# Fitting a helical minibinder to a YlbF family regulator

The starting design was a 64-residue minibinder with two helices, and it had no reliably predicted resting place on its target, a YlbF family regulator from Archaeoglobaceae (the sequence may cover only one domain). Every structure and outcome described here was computed, and none was measured.

Target: MNDVIRQKAVDLAKSIAESEEYKEFVSTEEVLKQDELAQSLLIEFQEKQQEFISKQLMGEMDEALLDSLTSLQNRLNELDSVKNFMEAYTKLVNLLGEVGDLISQELDFDFGEVYRS

Starting design: MSKEEKKEFLENMAQNATPIFIILIRVLSKASGISKKEKKILLEEAMKNFIDTKYYVKKELEKL

The two are predicted to dock like this:
């Protein structure tokens, strides 16, 4: 990589790191890191989701497991730590998409489509 | 479940897969009190779940 391009990329990343979107994302991540209930429910959700998908791919519809997943998802959505992280993540991804759009405009190259798919 | 309800369910599952995966790798990978071996297992399981979720949703949407 050219040294000028490298330095410009580093400077851009530093500017993104100073954004409200990035600061909110980091702040919500720190809250999630301290929320043991949220972490436990996310692990349980992942385990049950994997089991449900495995059964579905083998042709089994486990409705009790689906009910458990729906209940876990509702519990997760009620936790402010999870809600705030999901919202902050979405805002940060939108900011990064806007950066990609600006690069695409300058290069006449559809760069943003790769990030959004 | 109607065809439209099933489509919405599958699309929501796919939409949530990425942020859940990011939470698991960023938050759990830095949690104290977990051995390096346990962290590796949790991260590998999170990656497998992410891949399988995307595959499952794609396959089920094709049936609709």

A script chose the changes. Each mutant was built on the best design so far, the incumbent, and compared with it.

## Position 52 and helix 1

With D52Y, the binder was predicted to hold the target less tightly. The change replaced a small acid on helix 2 with an aromatic ring. Neither version could be placed on the target with confidence, so no contact explained the decline.

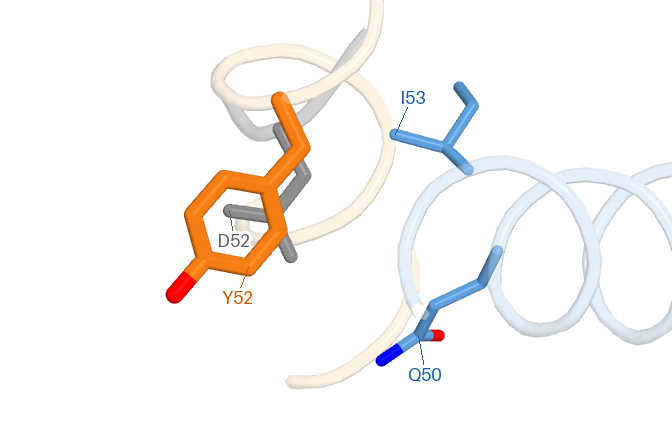
D52Y near the target's Gln50 and Ile53, with the old side chain in gray, the new one in orange and target residues in blue. Dashes in these pictures mark polar contacts in a single prediction; the text goes by what most predictions agree on, which may be fewer bonds.

Under D52E, modelled binding was worse. Glutamate kept the negative charge and extended it by one carbon, but the binder's position remained uncertain.

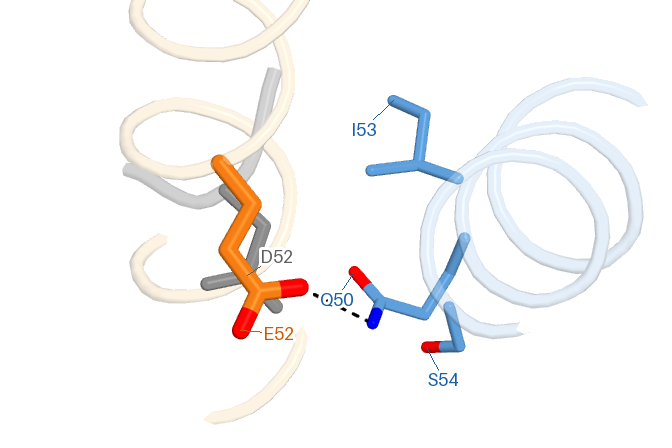
D52E with the target's Gln50, Ile53 and Ser54.

For F9V/I23L/D52E, the computed verdict was an impaired binder. This mutant repeated the glutamate while shrinking one hydrophobic side chain on helix 1 and reshaping another. No dependable pose emerged, and the changes could not be judged separately.

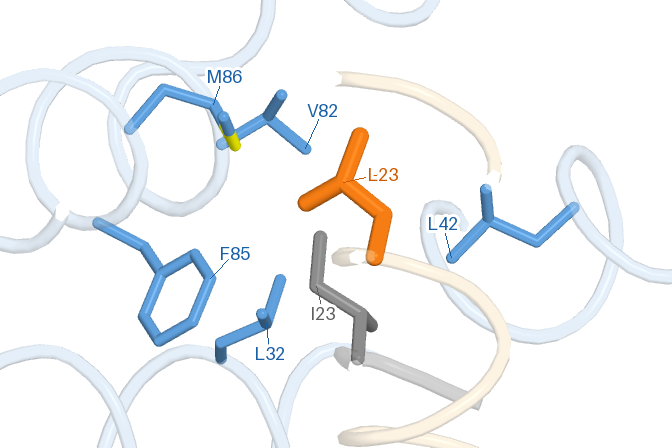
I23L with the target's Leu32, Leu42, Val82, Phe85 and Met86.

The interaction made by N16D was predicted to lose strength against the incumbent. A neutral amide on helix 1 became an acid of similar size, again with no trustworthy contacts to interpret. The starting design stayed in place.

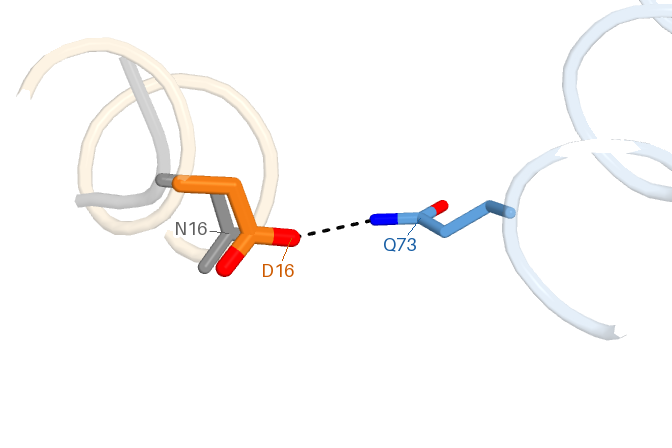
N16D beside the target's Gln73.

## The hydrophobic patches and the N-terminus

With P19I/Y56F, the binder appeared to bind more tightly in the model, and this mutant became the incumbent. It also settled into a defined pose. Ile19 on helix 1 lay against the target's Leu42, Phe85 and Met86, while Phe56 on helix 2 met the target's Phe52, Ile53 and Gln56.

Both changes made chemical sense. Proline lacks the backbone NH that a helix uses for hydrogen bonding, and isoleucine restored it while supplying a larger hydrophobic side chain. Phenylalanine dispensed with a hydroxyl that can be costly to bury. Either or both could have produced the gain.

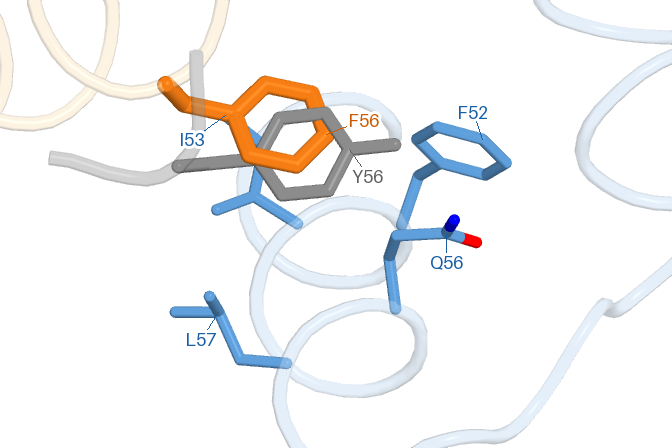
Y56F with the target's Phe52, Ile53, Gln56 and Leu57.

Under M1F, predicted binding was worse. The binder's Met1, in the N-terminal loop, had rested on the target's Leu66, and with phenylalanine there the whole pose became uncertain. A bulky ring may have fitted this spot poorly.

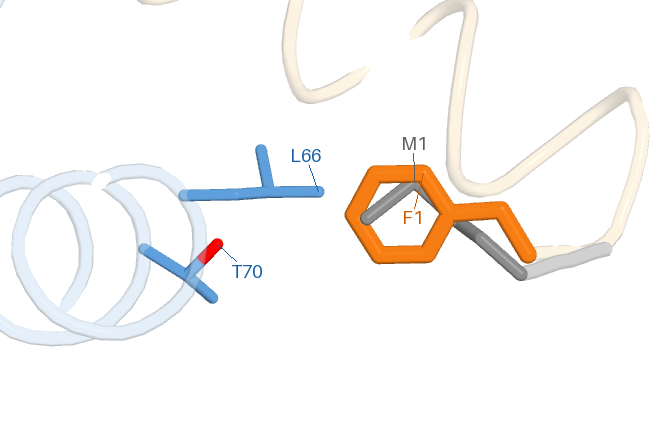
M1F with the target's Leu66 and Thr70.

For K6Y, the computed verdict was a greatly improved binder, and the change was kept. Lys6 on helix 1 had made no consistent contact, whereas Tyr6 leaned on Met61 in a target loop. Aromatic rings pair well with methionine's flexible, sulfur-containing side chain.

The effect spread along the binder's helix: Phe9 reached the target's Thr70, the Met13 backbone hydrogen-bonded to the target's Gln73, and Gln15 hydrogen-bonded to the target's Asn77. Securing one end probably helped seat the rest.

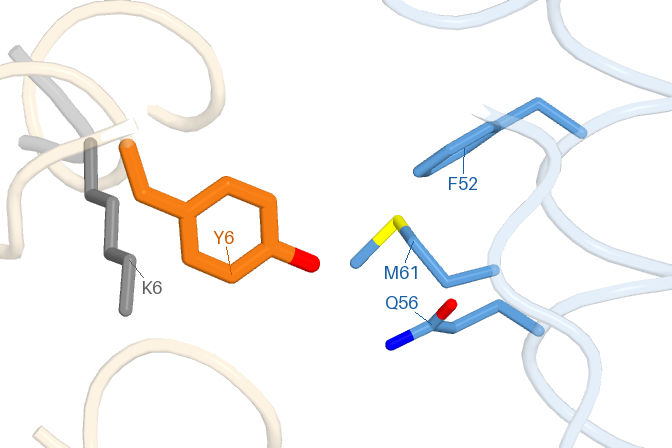
K6Y with the target's Phe52, Gln56 and Met61.

The interaction made by I22L/F56W was modelled as weaker than the incumbent's. The binder's Ile22 had touched the target's Phe25, Phe85 and Tyr89, and leucine gave up Phe25. Trp56 reached the same target residues as Phe56 (Phe52, Ile53, Gln56 and by now Leu57), so the larger ring found no new partner.

The binder's Met13 also shifted, leaving the target's Phe52 for Leu69 and moving its backbone hydrogen bond from Gln73 to Gln49, while the binder's Phe9 lost Thr70. This suggested a reseated helix, though either change could have caused it.

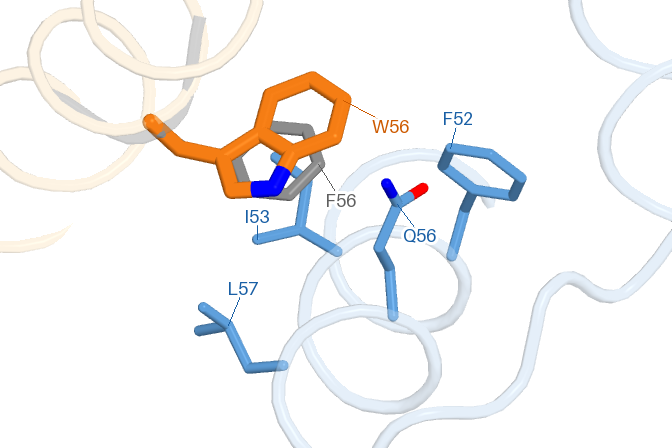
F56W with the target's Phe52, Ile53, Gln56 and Leu57.

## The middle of helix 1

With M13H/I19F/R26Y, the binder was predicted to bind far less tightly, and it lost its defined pose. In the incumbent, Met13 had nestled among the target's Phe45, Gln49, Phe52 and Ile53, and Ile19 had covered the patch around the target's Phe85. The binder's Arg26 had lain along the target's Phe25 and formed a salt bridge with Glu29.

The mutant put a polar ring in one largely hydrophobic site, added bulk to another and removed the charge needed for the salt bridge. Any of these could have been damaging.

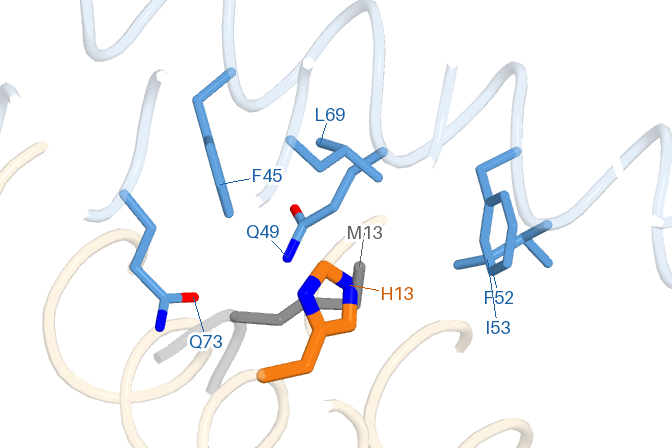
M13H with the target's Phe45, Gln49, Phe52, Ile53, Leu69 and Gln73.

Under M13S, modelled binding was far worse, and this time position 13 had changed alone. Serine still touched the target's Phe45 and made a hydrogen bond to Gln49, but it no longer reached Phe52 or Ile53, and the backbone bond to Gln73 disappeared. The binder's Phe9 also came away from the target's Thr70 and Gln73.

New contacts from the binder's Tyr6 to Phe52 and from its Asn16 to Gln73 did not compensate. Methionine's long nonpolar chain apparently filled a space that a small polar group could not.

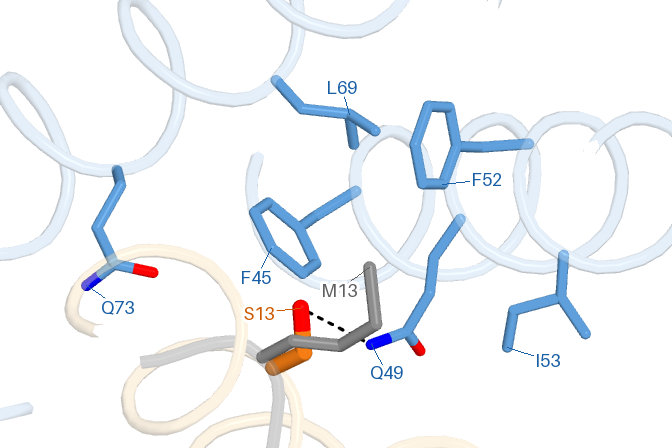
M13S with the target's Phe45, Gln49, Phe52, Ile53, Leu69 and Gln73.

For A17F, the computed verdict was a severely impaired binder. Ala17 had only grazed the target's Phe45 and Gln49. Phenylalanine pressed against Gln49, but the binder's Met13 lost the target's Phe52, and its Asn12 and Gln15 both lost hydrogen bonds to Asn77. The ring probably acted as a wedge where the helix ran close to the target, so alanine's light contact had not signalled room for a large residue.

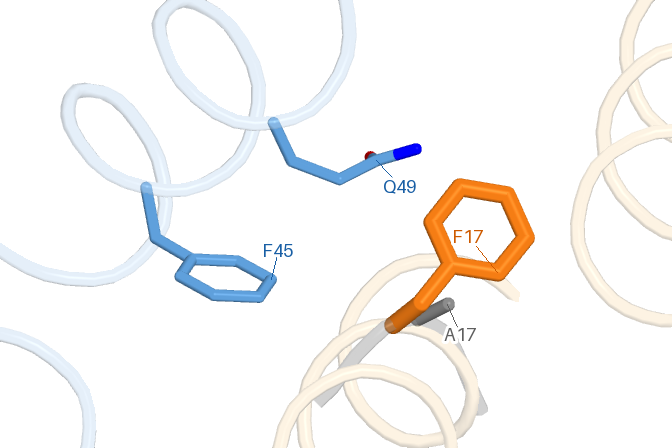
A17F with the target's Phe45 and Gln49.

## Helix 2 and the C-terminal half of helix 1

The interaction made by N49A/E60D was expected to be weaker than the incumbent's. On helix 2, alanine gave up Asn49's faint contact with the target's Gln50, while the shorter Asp60 kept Glu60's hydrogen bond to the target's Gln56. The binder's Met13 lost its backbone bond to Gln73. These small differences did not clearly explain the result.

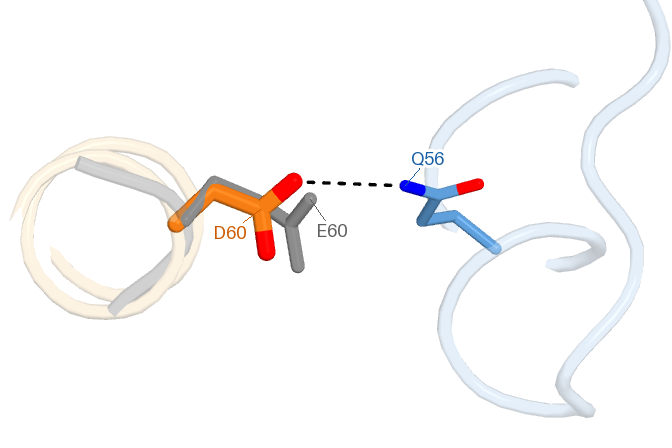
E60D beside the target's Gln56.

With I23V, the binder appeared to bind less tightly in the prediction. Ile23 had sat against the target's Leu32, whereas valine, one carbon smaller, merely brushed Leu32, Lys33 and Phe85. The binder's Lys30 also came near the target's Lys33, bringing positive charges together. The simplest inference was that this position needed enough length to reach Leu32 properly.

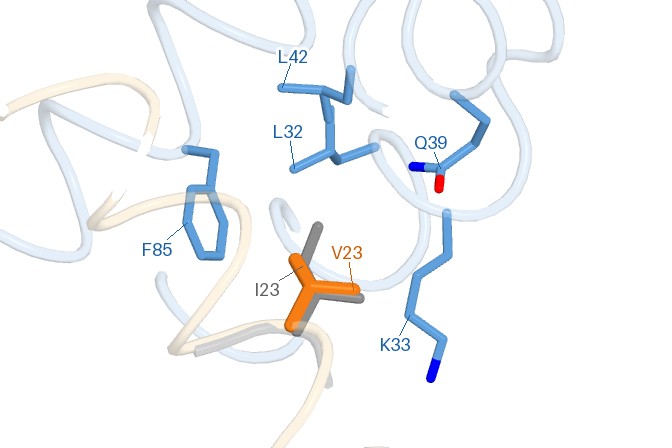
I23V with the target's Leu32, Lys33, Gln39, Leu42 and Phe85.

Under I19T/F56Q, predicted binding was far worse, and the pose became unreliable. Threonine kept isoleucine's branching but brought a hydroxyl to the target's Leu42, Phe85 and Met86. Glutamine replaced the ring that had covered the target's Phe52, Ile53 and Leu57. Making both patches more polar probably removed much of the hydrophobic burial, though neither change was tested alone.

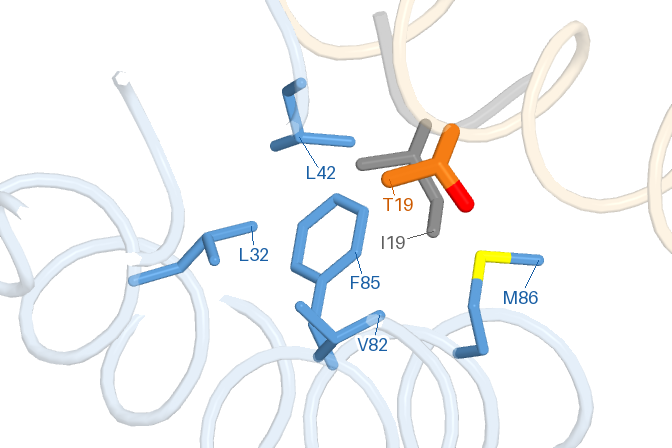
I19T with the target's Leu32, Leu42, Val82, Phe85 and Met86.

## Along the face of helix 1

For N16I, the computed verdict was an improved binder, which became the incumbent. Asn16 had touched only the target's Phe45. Isoleucine kept that contact and extended to Gln73 and Leu76, suggesting that this site preferred a nonpolar side chain, consistent with the earlier result for aspartate.

The gain came even though the binder lost hydrogen bonds from its Met13 backbone to Gln73 and from its Gln15 to Asn77, and its Lys30 approached the target's Lys33. Better hydrophobic contact seemed to outweigh those costs.

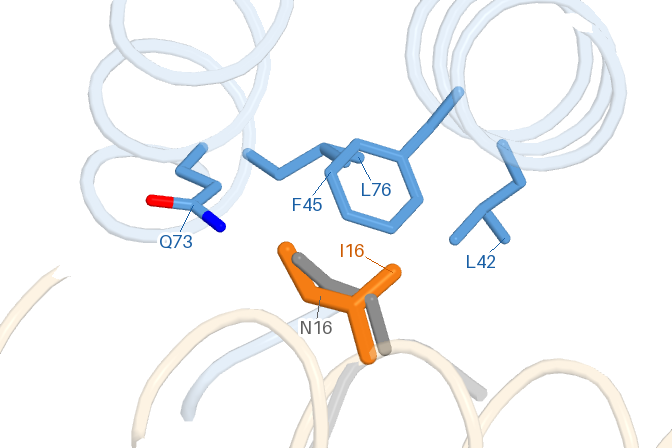
N16I with the target's Leu42, Phe45, Gln73 and Leu76.

The interaction made by M1P/A17S/I22V gained predicted strength over the incumbent, and all three changes were carried forward. Pro1 kept the contact with the target's Leu66, which the binder's Tyr6 now reached too. Ser17 turned alanine's glancing contact with the target's Gln49 into a hydrogen bond while staying small enough for a tight space.

Val22 retained the target's Phe25, Phe85 and Tyr89, perhaps because it shared isoleucine's branching next to the backbone. The binder's Lys30 was also no longer close to the target's Lys33. No single change could be credited.

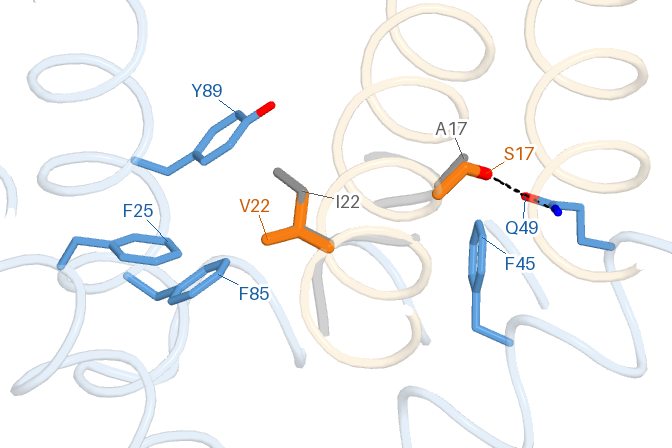
I22V and A17S with the target's Phe25, Phe45, Gln49, Phe85 and Tyr89.

With F9L/I19F/E60R, the binder was modelled as binding far less tightly. The binder's Phe9 had spanned the target's Phe52, Leu66, Leu69 and Gln73, with a backbone hydrogen bond to Gln73, but leucine kept only Leu66 and Leu69. Phe19 traded the target's Leu42 for Tyr89, and Arg60 preserved the hydrogen bond to the target's Gln56.

Elsewhere, the binder's Ile16 lost Gln73 and Leu76, its Val22 lost Phe85, and its Lys30 again neared Lys33. A new hydrogen bond from its Asn12 to Gln73 and a contact from its Ile23 to Phe85 did not make up the difference. Less bulk at position 9 and more at 19 may together have tilted the helix.

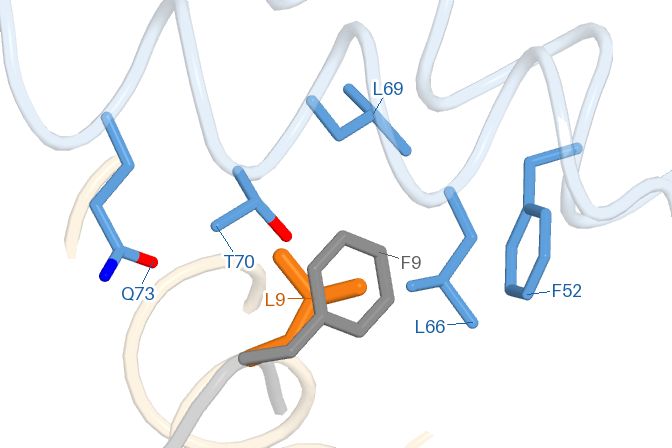
F9L with the target's Phe52, Leu66, Leu69, Thr70 and Gln73.

Under I23L, predicted binding was essentially unaffected, and the incumbent stayed. Leucine kept the contact with the target's Leu32 and added Phe85. Together with the valine result, this suggested that size mattered more than branching here.

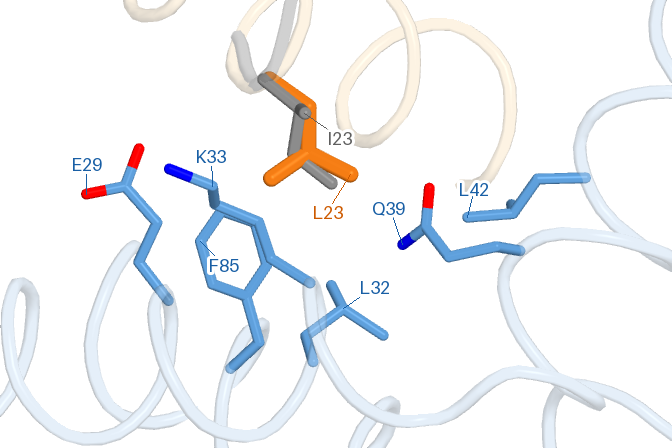
I23L with the target's Glu29, Leu32, Lys33, Gln39, Leu42 and Phe85.

## What this target wants

The best design carried M1P/K6Y/N16I/A17S/I19I's parent change P19I, along with I22V and Y56F. It had a confidently modelled interface and was predicted to bind far better than the start.

Final design: PSKEEYKEFLENMAQISTIIFVILIRVLSKASGISKKEKKILLEEAMKNFIDTKYFVKKELEKL

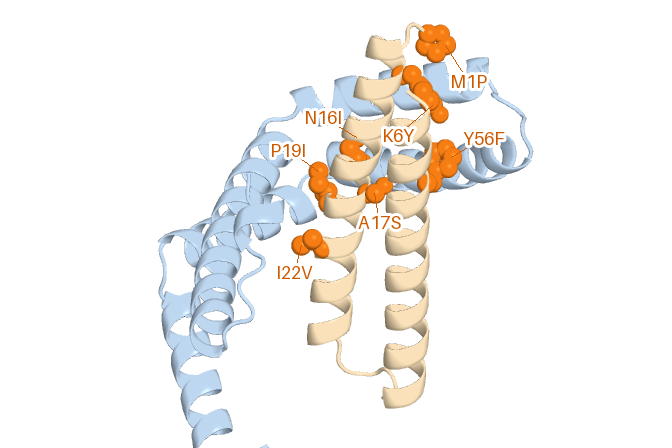
The final complex, with the target in pale blue, the binder in pale orange and side chains that differ from the start as orange spheres.

The predictions favored a long hydrophobic stripe on helix 1. Single changes gave the clearest evidence: tyrosine at binder position 6 for the target's Met61, methionine at 13 for the site around Phe45 and Phe52, isoleucine at 16 for Phe45 and Leu76, and isoleucine or leucine at 23 for Leu32.

Evidence from combined changes pointed to phenylalanine at binder positions 9 and 56, both meeting the target's Phe52, and to isoleucine at 19 and valine or isoleucine at 22, both meeting its Phe85. Position 17 suited a small residue, with serine able to bond to the target's Gln49. The favored design also kept polar contacts from Arg26 to the target's Glu29 and from Glu60 to its Gln56.

The predictions argued against phenylalanine at binder positions 1 and 17 and against shortening 13 or 23. Less directly, they disfavored an aromatic ring at 19 and polar replacements at 19 and 56. Overall, they favored nonpolar side chains sized to each site, even at the cost of a hydrogen bond.